A glycine, with no side chain to cover its backbone, sits just past a helix in the binding site of this target, a bacterial multi-ubiquitin domain-containing protein (possibly just one of its domains). The binder is a nanobody. Structures and binding effects here are model predictions, and experiments might show otherwise.

Target sequence: MEHKNDSSKDHGNGHNKVYVIVVNGREKEWNKKEISFKEVVILAFGSYQENNRTCYTVTYTRGNNHKPQGSMVVGDTIRIKHKMIFNVTATDKS

Starting nanobody: EVQLVESGGGVVQPGGSLRLSCVASRIDIKNHIMAWYRQTPGNQRDWLATIISSRLLQYADSVKGRFTVSRDNAKNTVYLQMNSLRPEDTALYYCRDFDIDYWGQGTLVTVSS

Predicted starting complex, target first:
């Protein structure tokens, strides 16, 4: 028998719900009901540049019914749902 | 006032190991996103590892498999376990808290024979 599913998400100890979201094509577990612009960038790249030379673009799809798709700007925080998809790019101004 | 204090740096031979600590005071870092960086003279700080939760750890390709980030909530401390150290790992190592936008002062690691 092969273990094809992520069995770690069923630890069952009264923990808060864990969401699975997709960031730049990779599934990420997220244990909050909201995510900020900065947090999405960190999930994508591991780091966040706080300078004038890096510009981040964050878009999403599969959002809630009121906002099924859109973009985020610096300082935004949005509610997530299971399997929400984020795309993040970084542009360096030279 | 909030502080992040790195320690555990020192001189070690190639192939050796060190464990860095980042102790936070005046703030509980249990649910914070914490990271380790390093810097050599004349260069920008390089990202190494990020701990988002016990189940979500991220590593730069250059250190994957050699470095491990972890957290001890009882001690309000983040660790960087560094194994199989190389001379190119010589740098000033910084802890960063993304939730409060704060950097520690750094701890120096020197890998030389």
């Amino acid at each position: 028998m092969e273990h094809k599913n992520d069995s770690s998400k069923d630890h069952g100890n009264g923990h808060n719900k864990v969401y699975v979201i997709v960031v730049n094509g990779r599934e990420k577990e997220w244990n909050k009901k909201e995510i900020s612009f900065k947090e999405v960038v960190i999930l994508a790249f591991g780091s966040y540049q706080e300078n004038n030379r890096t510009c981040y673009t964050v878009t999403y799809t599969r959002g809630n019914n009121h906002k099924p798709q859109g973009s985020m700007v610096v300082g935004d925080t949005i509610r997530i749902k299971h399997k929400m998809i984020f795309n993040v790019t970084a542009t360096d101004k030279s | 006032e909030v502080q992040l204090v790195e320690s555990g740096g020192g001189v070690v031979q190639p192939g050796g190991s060190l464990r860095l600590s980042c102790v936070a005071s005046r703030i509980d870092i249990k649910n914070h996103i914490m990271a380790w960086y390093r810097q050599t003279p004349g260069n920008q700080r390089d990202w190494l590892a990020t701990i988002i939760s016990s189940r979500l750890l991220q590593y730069a390709d250059s250190v994957k498999g050699r470095f491990t980030v972890s957290r001890d909530n009882a001690k309000n401390t983040v660790y960087l376990q560094m194994n199989s150290l190389r001379p190119e790992d010589t740098a000033l190592y910084y802890c960063r808290d993304f939730d409060i936008d704060y950097w520690g002062q750094g701890t120096l690691v020197t890998v030389s024979s």

Numbering runs sequentially along each chain, without an antibody scheme. Every mutation is in the binder, and each mutant is built from and compared with the running best, initially the starting nanobody.

Binder Gln58 in CDR2 hydrogen-bonds to the backbone of target Ile42 and Leu43, while Asp101 in CDR3 forms a salt bridge with target Lys38 but lies near target Glu50. Does Q58G/D101K make a weaker binder?

Prediction: Yes, far weaker, with no reliable pose. Glycine cannot supply those side-chain bonds and lysine may repel Lys38, but their effects cannot be separated.

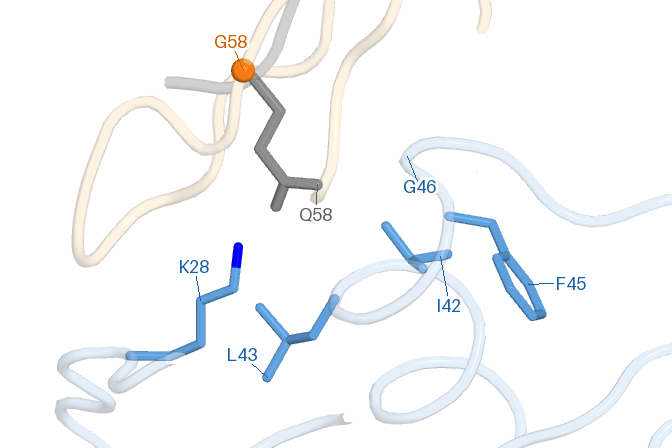
Q58G overlaid on the earlier pose near target Ile42, Leu43 and Gly46, with the old side chain gray, the new orange and target residues blue. Here and below, any dashes link polar atoms that lie close in one sampled model; the description keeps to bonds found in a majority of the models.

Is Q58I/D101N, replacing the same backbone-bonding glutamine and salt-bridging aspartate, a favourable change?

Prediction: Yes, favourable, and it becomes the running best. Ile58 packs against target Leu43 and Gly46, and Asn101 against target Glu50, although binder Arg55 loses its salt bridge to target Glu29. Nonpolar packing, relief of charge repulsion or both may explain the gain.

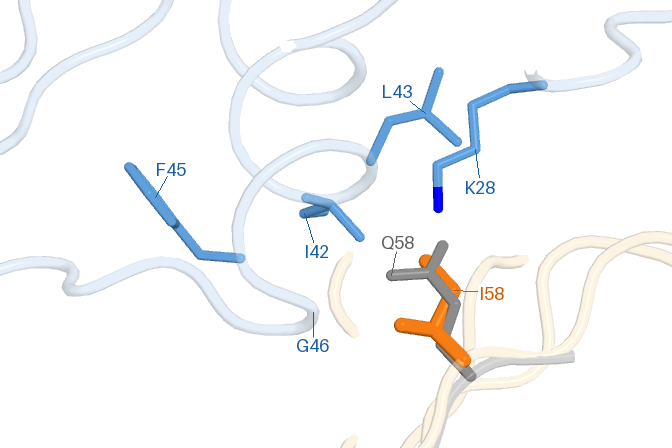
Q58I beside target Ile42, Leu43 and Gly46.

Binder Ile58 now rests on target Leu43 and Gly46. If the running best acquires I58V, which way does binding move?

Prediction: Sharply downward. Valine touches only Gly46, and binder Phe98 slips off target Lys38, though Leu56 picks up target Lys28. One carbon shorter, valine seems unable to reach Leu43.

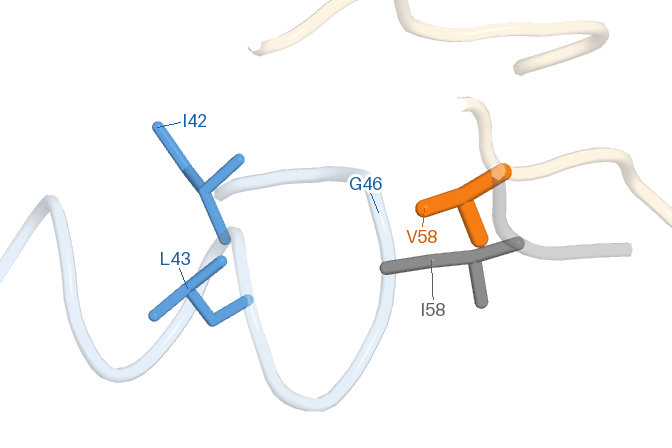
I58V beside target Ile42, Leu43 and Gly46.

Phe98 in CDR3 packs against target Lys38, Ile42, Ser47 and Tyr48, and its backbone hydrogen-bonds to Lys38. Does I58V/F98W, which also changes the isoleucine on Leu43 and Gly46, weaken binding?

Prediction: Yes, greatly, and no dependable pose emerges. Valine is already costly alone, so this pair says little about tryptophan.

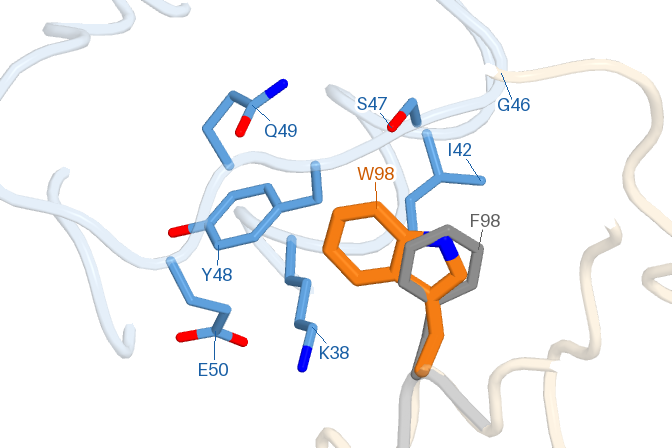
F98W overlaid on the earlier pose near target Lys38, Ile42 and Tyr48.

Is I58W/F98S favourable, with a larger residue facing target Leu43 and Gly46 and a smaller one replacing the ring on target Lys38 and Ile42?

Prediction: No, strongly unfavourable. Trp58 retains both contacts, but Ser98 keeps only the backbone bond. Binder Ile52 and Leu56 leave Leu43, and framework Tyr37 loses its hydrogen bond to target Ser47. Asp99 gains a salt bridge to target Lys32 but nears target Glu39. Crowding at 58 and lost packing at 98 could both contribute.

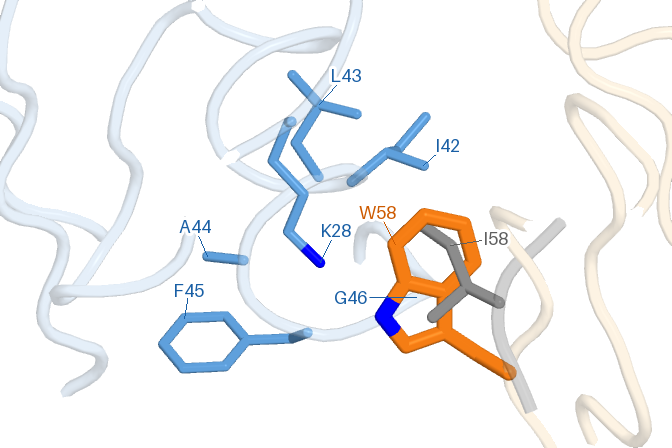
I58W beside target Ile42, Leu43 and Gly46.

In CDR2, Ile52 packs against target Trp30 and Leu43, and Leu56 also touches Leu43. Where does I52F/L56H take binding?

Prediction: Downward. Phe52 keeps both contacts and adds target Ile42, but His56 only grazes target Lys28, and binder Phe98 comes off target Lys38. The rings may fit this nonpolar patch less well, though neither is tested alone.

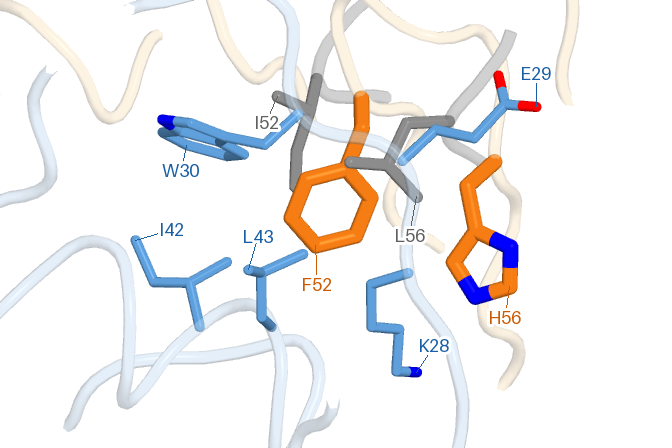
I52F/L56H beside target Lys28, Trp30, Ile42 and Leu43.

Thr50 in CDR2 hydrogen-bonds to the backbone of target Gly46. Is the T50Q mutant a weaker binder?

Prediction: Yes, much weaker, without a trustworthy pose. Glutamine can hydrogen-bond too, but is probably too long for so close an approach.

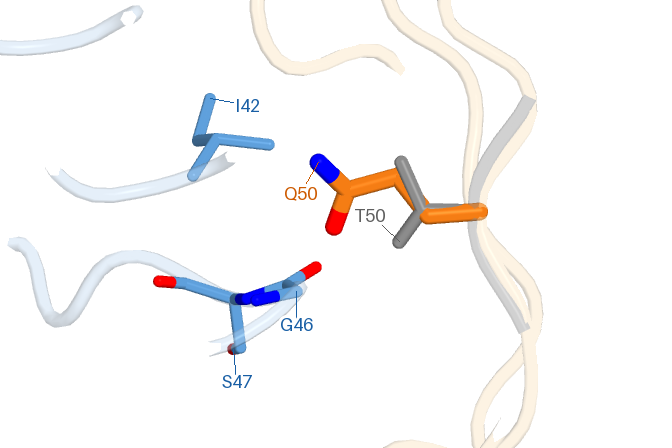
T50Q overlaid on the earlier pose near target Ile42, Gly46 and Ser47.

Arg96 in CDR3 hydrogen-bonds to the backbone of target Tyr48. Is R96T a favourable mutation?

Prediction: No, unfavourable. Thr96 makes no lasting contact, and binder Tyr37 loses its bond to target Ser47, though Ile52 gains target Ile42. Threonine apparently lacks the reach to hold this target loop.

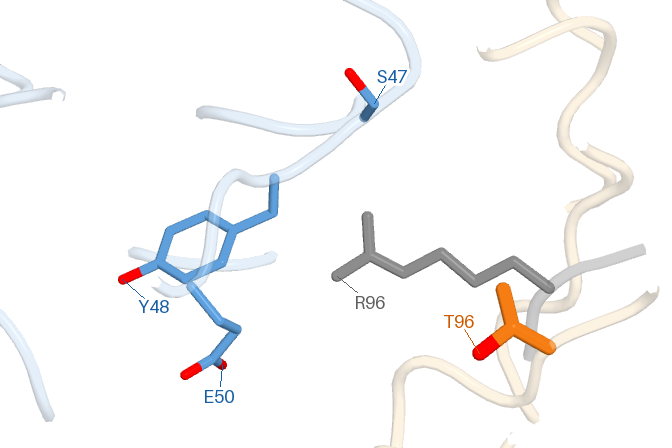
R96T beside target Ser47, Tyr48 and Glu50.

Binder Thr50 bonds to the backbone of target Gly46, while Arg55 in CDR2 only brushes target Glu29. Which direction does binding take with T50Y/R55Y?

Prediction: Steeply downward, with no credible pose. A ring at 50 may crowd the glycine, but this pair cannot isolate either tyrosine.

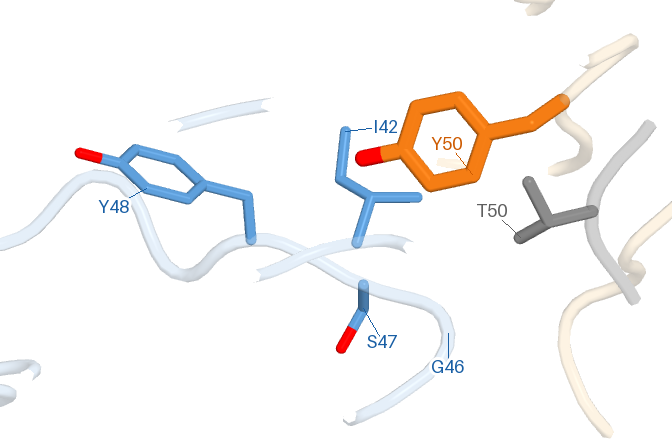
T50Y beside target Gly46, Ser47 and Tyr48.

Binder Phe98 lies against target Lys38, Ile42, Ser47 and Tyr48. Does F98W by itself weaken binding?

Prediction: Yes, by a wide margin. Trp98 keeps these contacts except Ser47 and adds target Glu50, but its backbone bond to Lys38 disappears. Binder Arg96 loses its bond to Tyr48 and Asn101 leaves Glu50. The larger ring seems to displace its CDR3 neighbours, outweighing new contacts from Arg55 and Leu56 to target Glu29 and Lys28.

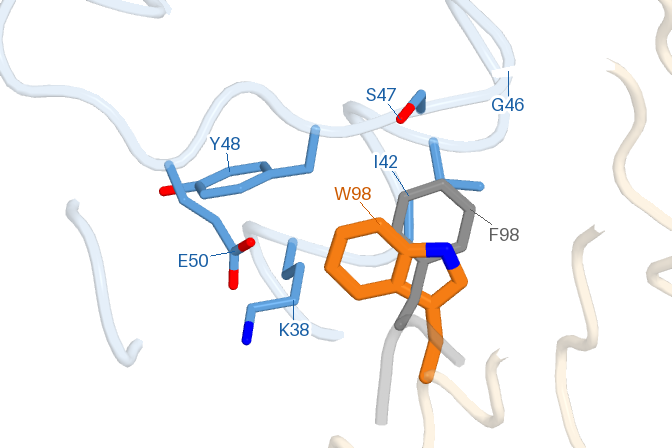
F98W beside target Lys38, Ile42, Tyr48 and Glu50.

Binder Leu56 packs against target Leu43. Is L56T favourable for binding?

Prediction: Yes, favourable, and this mutant becomes the running best. Thr56 trades that packing for a hydrogen bond to the backbone of target Glu29. Binder Arg55 packs on Glu29 and regains its salt bridge, while Thr50 settles against target Gly46. A short hydroxyl side chain probably helps seat CDR2 along the target strand.

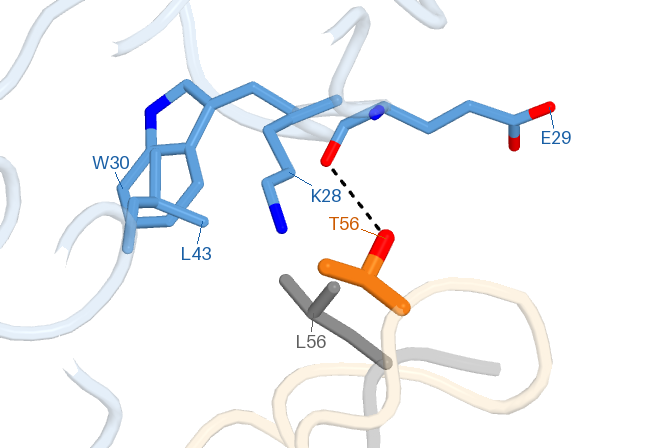
L56T beside target Lys28, Glu29, Trp30 and Leu43.

Binder Thr50 now both packs on target Gly46 and bonds to its backbone. With T50Y alone, which way does binding go?

Prediction: Far downward, and no convincing pose is found. Tyrosine retains a hydroxyl, but at the end of a ring that likely has no room here.

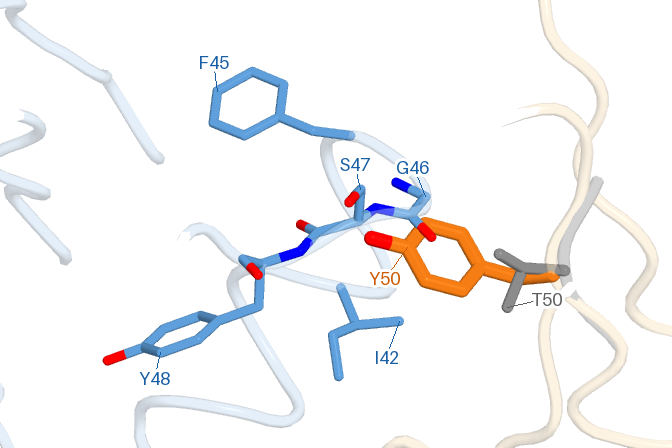
T50Y overlaid on the earlier pose near target Ile42, Gly46 and Ser47.

Binder Phe98 currently covers target Lys38, Ile42 and Ser47, with its backbone bonded to Lys38. Does F98H give a weaker binder?

Prediction: Yes, far weaker, with no reliable pose. Histidine is smaller and more polar, presumably a poor partner for Ile42 and the carbon chain of Lys38. Together with the tryptophan result, this suggests that aromaticity alone is insufficient.

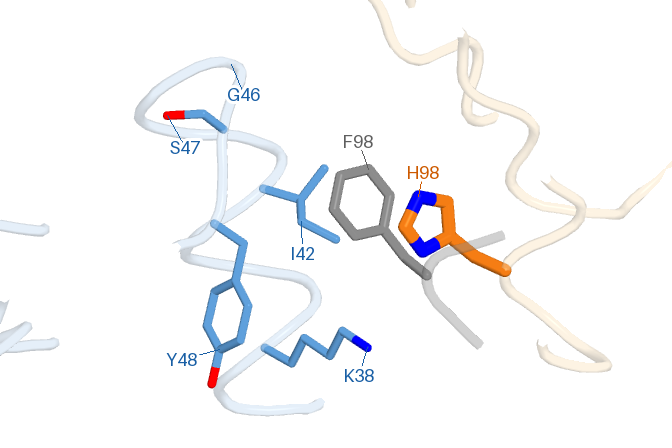
F98H beside target Lys38, Ile42 and Ser47.

Is I58T, at the binder isoleucine lying on target Leu43 and Gly46, a favourable change?

Prediction: No, highly unfavourable, and the pose is uncertain. Threonine probably shares valine's short reach while also bringing a hydroxyl toward a nonpolar surface.

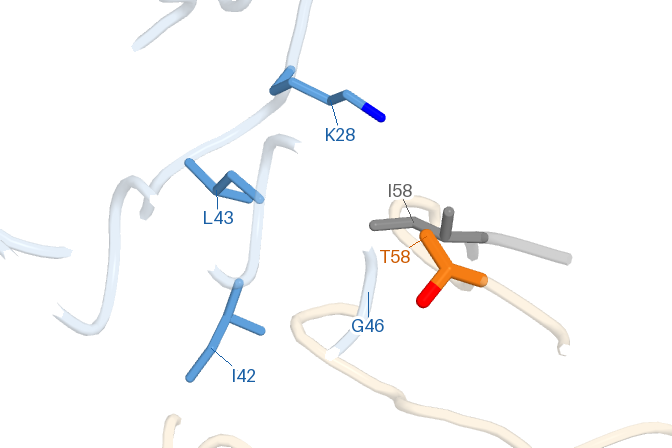
I58T beside target Ile42, Leu43 and Gly46.

Suppose the running best takes T50L, replacing the threonine that packs on and bonds to target Gly46. Where does binding move?

Prediction: A long way down, with no dependable pose. Leucine has no hydroxyl and, like glutamine and tyrosine, is larger than threonine, so limited space could explain all three.

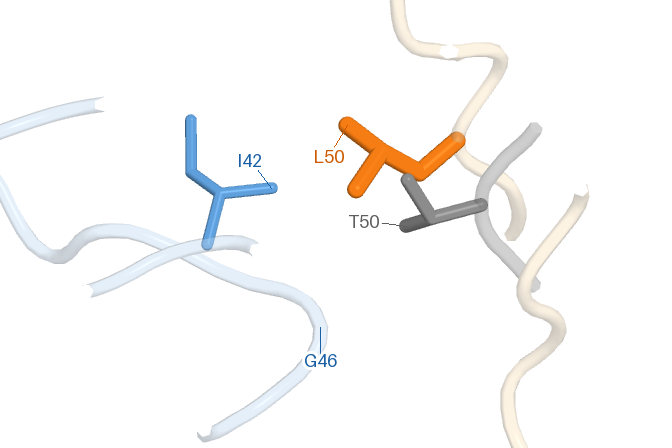
T50L beside target Ile42 and Gly46.

Binder Ile52 contacts target Trp30 and Leu43, and Phe98 contacts target Lys38, Ile42 and Ser47. Does I52S/F98L weaken binding?

Prediction: Yes, severely, leaving no credible pose. Both mutations remove nonpolar surface, a likely cause, but the share of each is unknown.

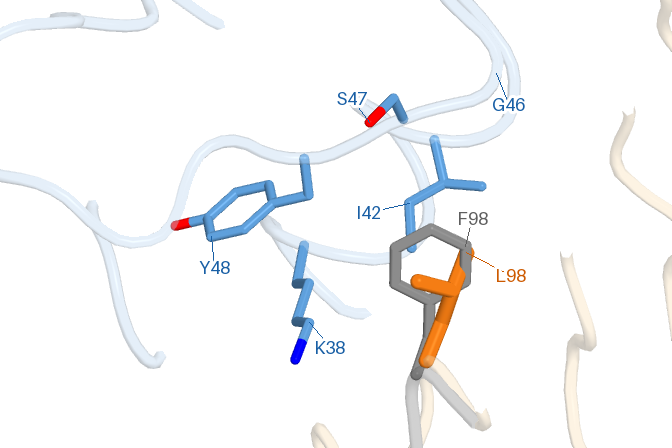
F98L overlaid on the earlier pose near target Lys38, Ile42 and Ser47.

Binder Ile58 packs on target Leu43 and Gly46, and Arg96 bonds to the backbone of target Tyr48. Is I58N/R96H favourable?

Prediction: No, very unfavourable, and no pose can be trusted. Asparagine may sacrifice the packing and histidine may fall short of the loop, so either could be responsible.

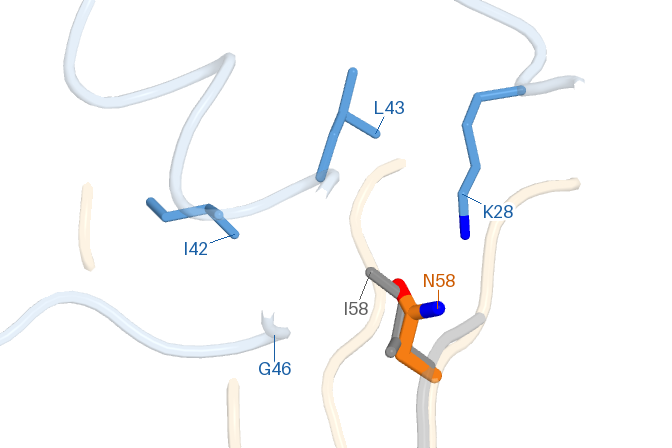
I58N overlaid on the earlier pose near target Ile42, Leu43 and Gly46.

Binder Asn31 in CDR1 has no persistent target contact, while Thr56 bonds to the backbone of target Glu29. Which way does N31D/T56Q move binding?

Prediction: Sharply downward. Asp31 still makes no stable contact, and Gln56 packs on target Leu43 instead of bonding to Glu29. Binder Arg55 loses its salt bridge and Phe98 its packing on target Lys38. The contacts point toward position 56, but an effect of the added charge at 31 cannot be excluded.

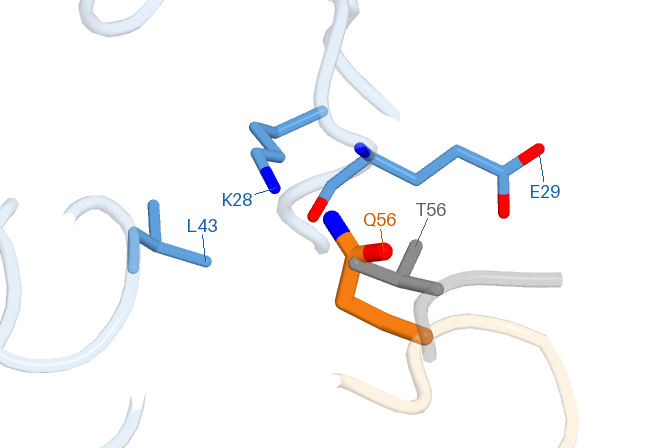
T56Q beside target Lys28, Glu29 and Leu43.

The best design overall carries L56T/Q58I/D101N. It is predicted to bind far better than the starting nanobody, with moderate confidence in the modelled interface.

Final sequence: EVQLVESGGGVVQPGGSLRLSCVASRIDIKNHIMAWYRQTPGNQRDWLATIISSRTLIYADSVKGRFTVSRDNAKNTVYLQMNSLRPEDTALYYCRDFDINYWGQGTLVTVSS

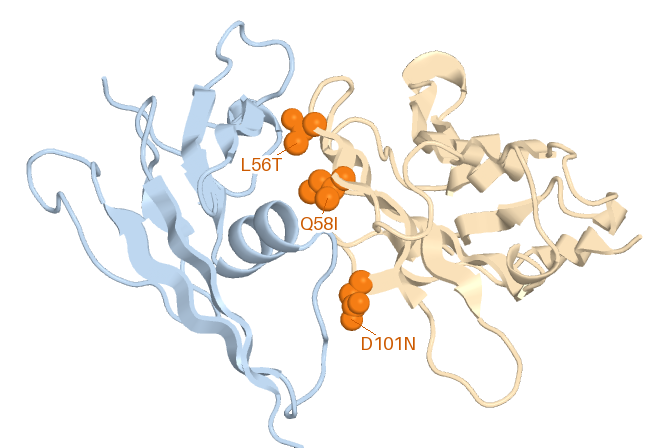
The whole final complex, with the target pale blue, the binder pale orange and the side chains changed by L56T/Q58I/D101N as orange spheres.

Against this target, the predictions favour closely fitted nonpolar side chains over the helix: binder Ile58 on target Leu43 and Gly46, Ile52 on target Trp30 and Leu43, and Phe98 on target Lys38 and Ile42, with Ile33 also touching Ile42. The evidence is firmest at 58 and 98, where single mutations test the fit.

Around that patch, they favour hydrogen bonds to the target backbone, from short Thr50 to Gly46, short Thr56 to Glu29 and long Arg96 to Tyr48. Binder Arg55 adds a salt bridge to target Glu29, and framework Tyr37 and Trp47 hold target Ser47 and Gly46. Neutral Asn101 appears to suit the spot beside target Glu50, though it is never tested alone.

The predictions argue against enlarging binder position 50, shortening 58 or 96, exchanging Phe98 for a bulkier or more polar ring, and giving up the backbone bond at 56.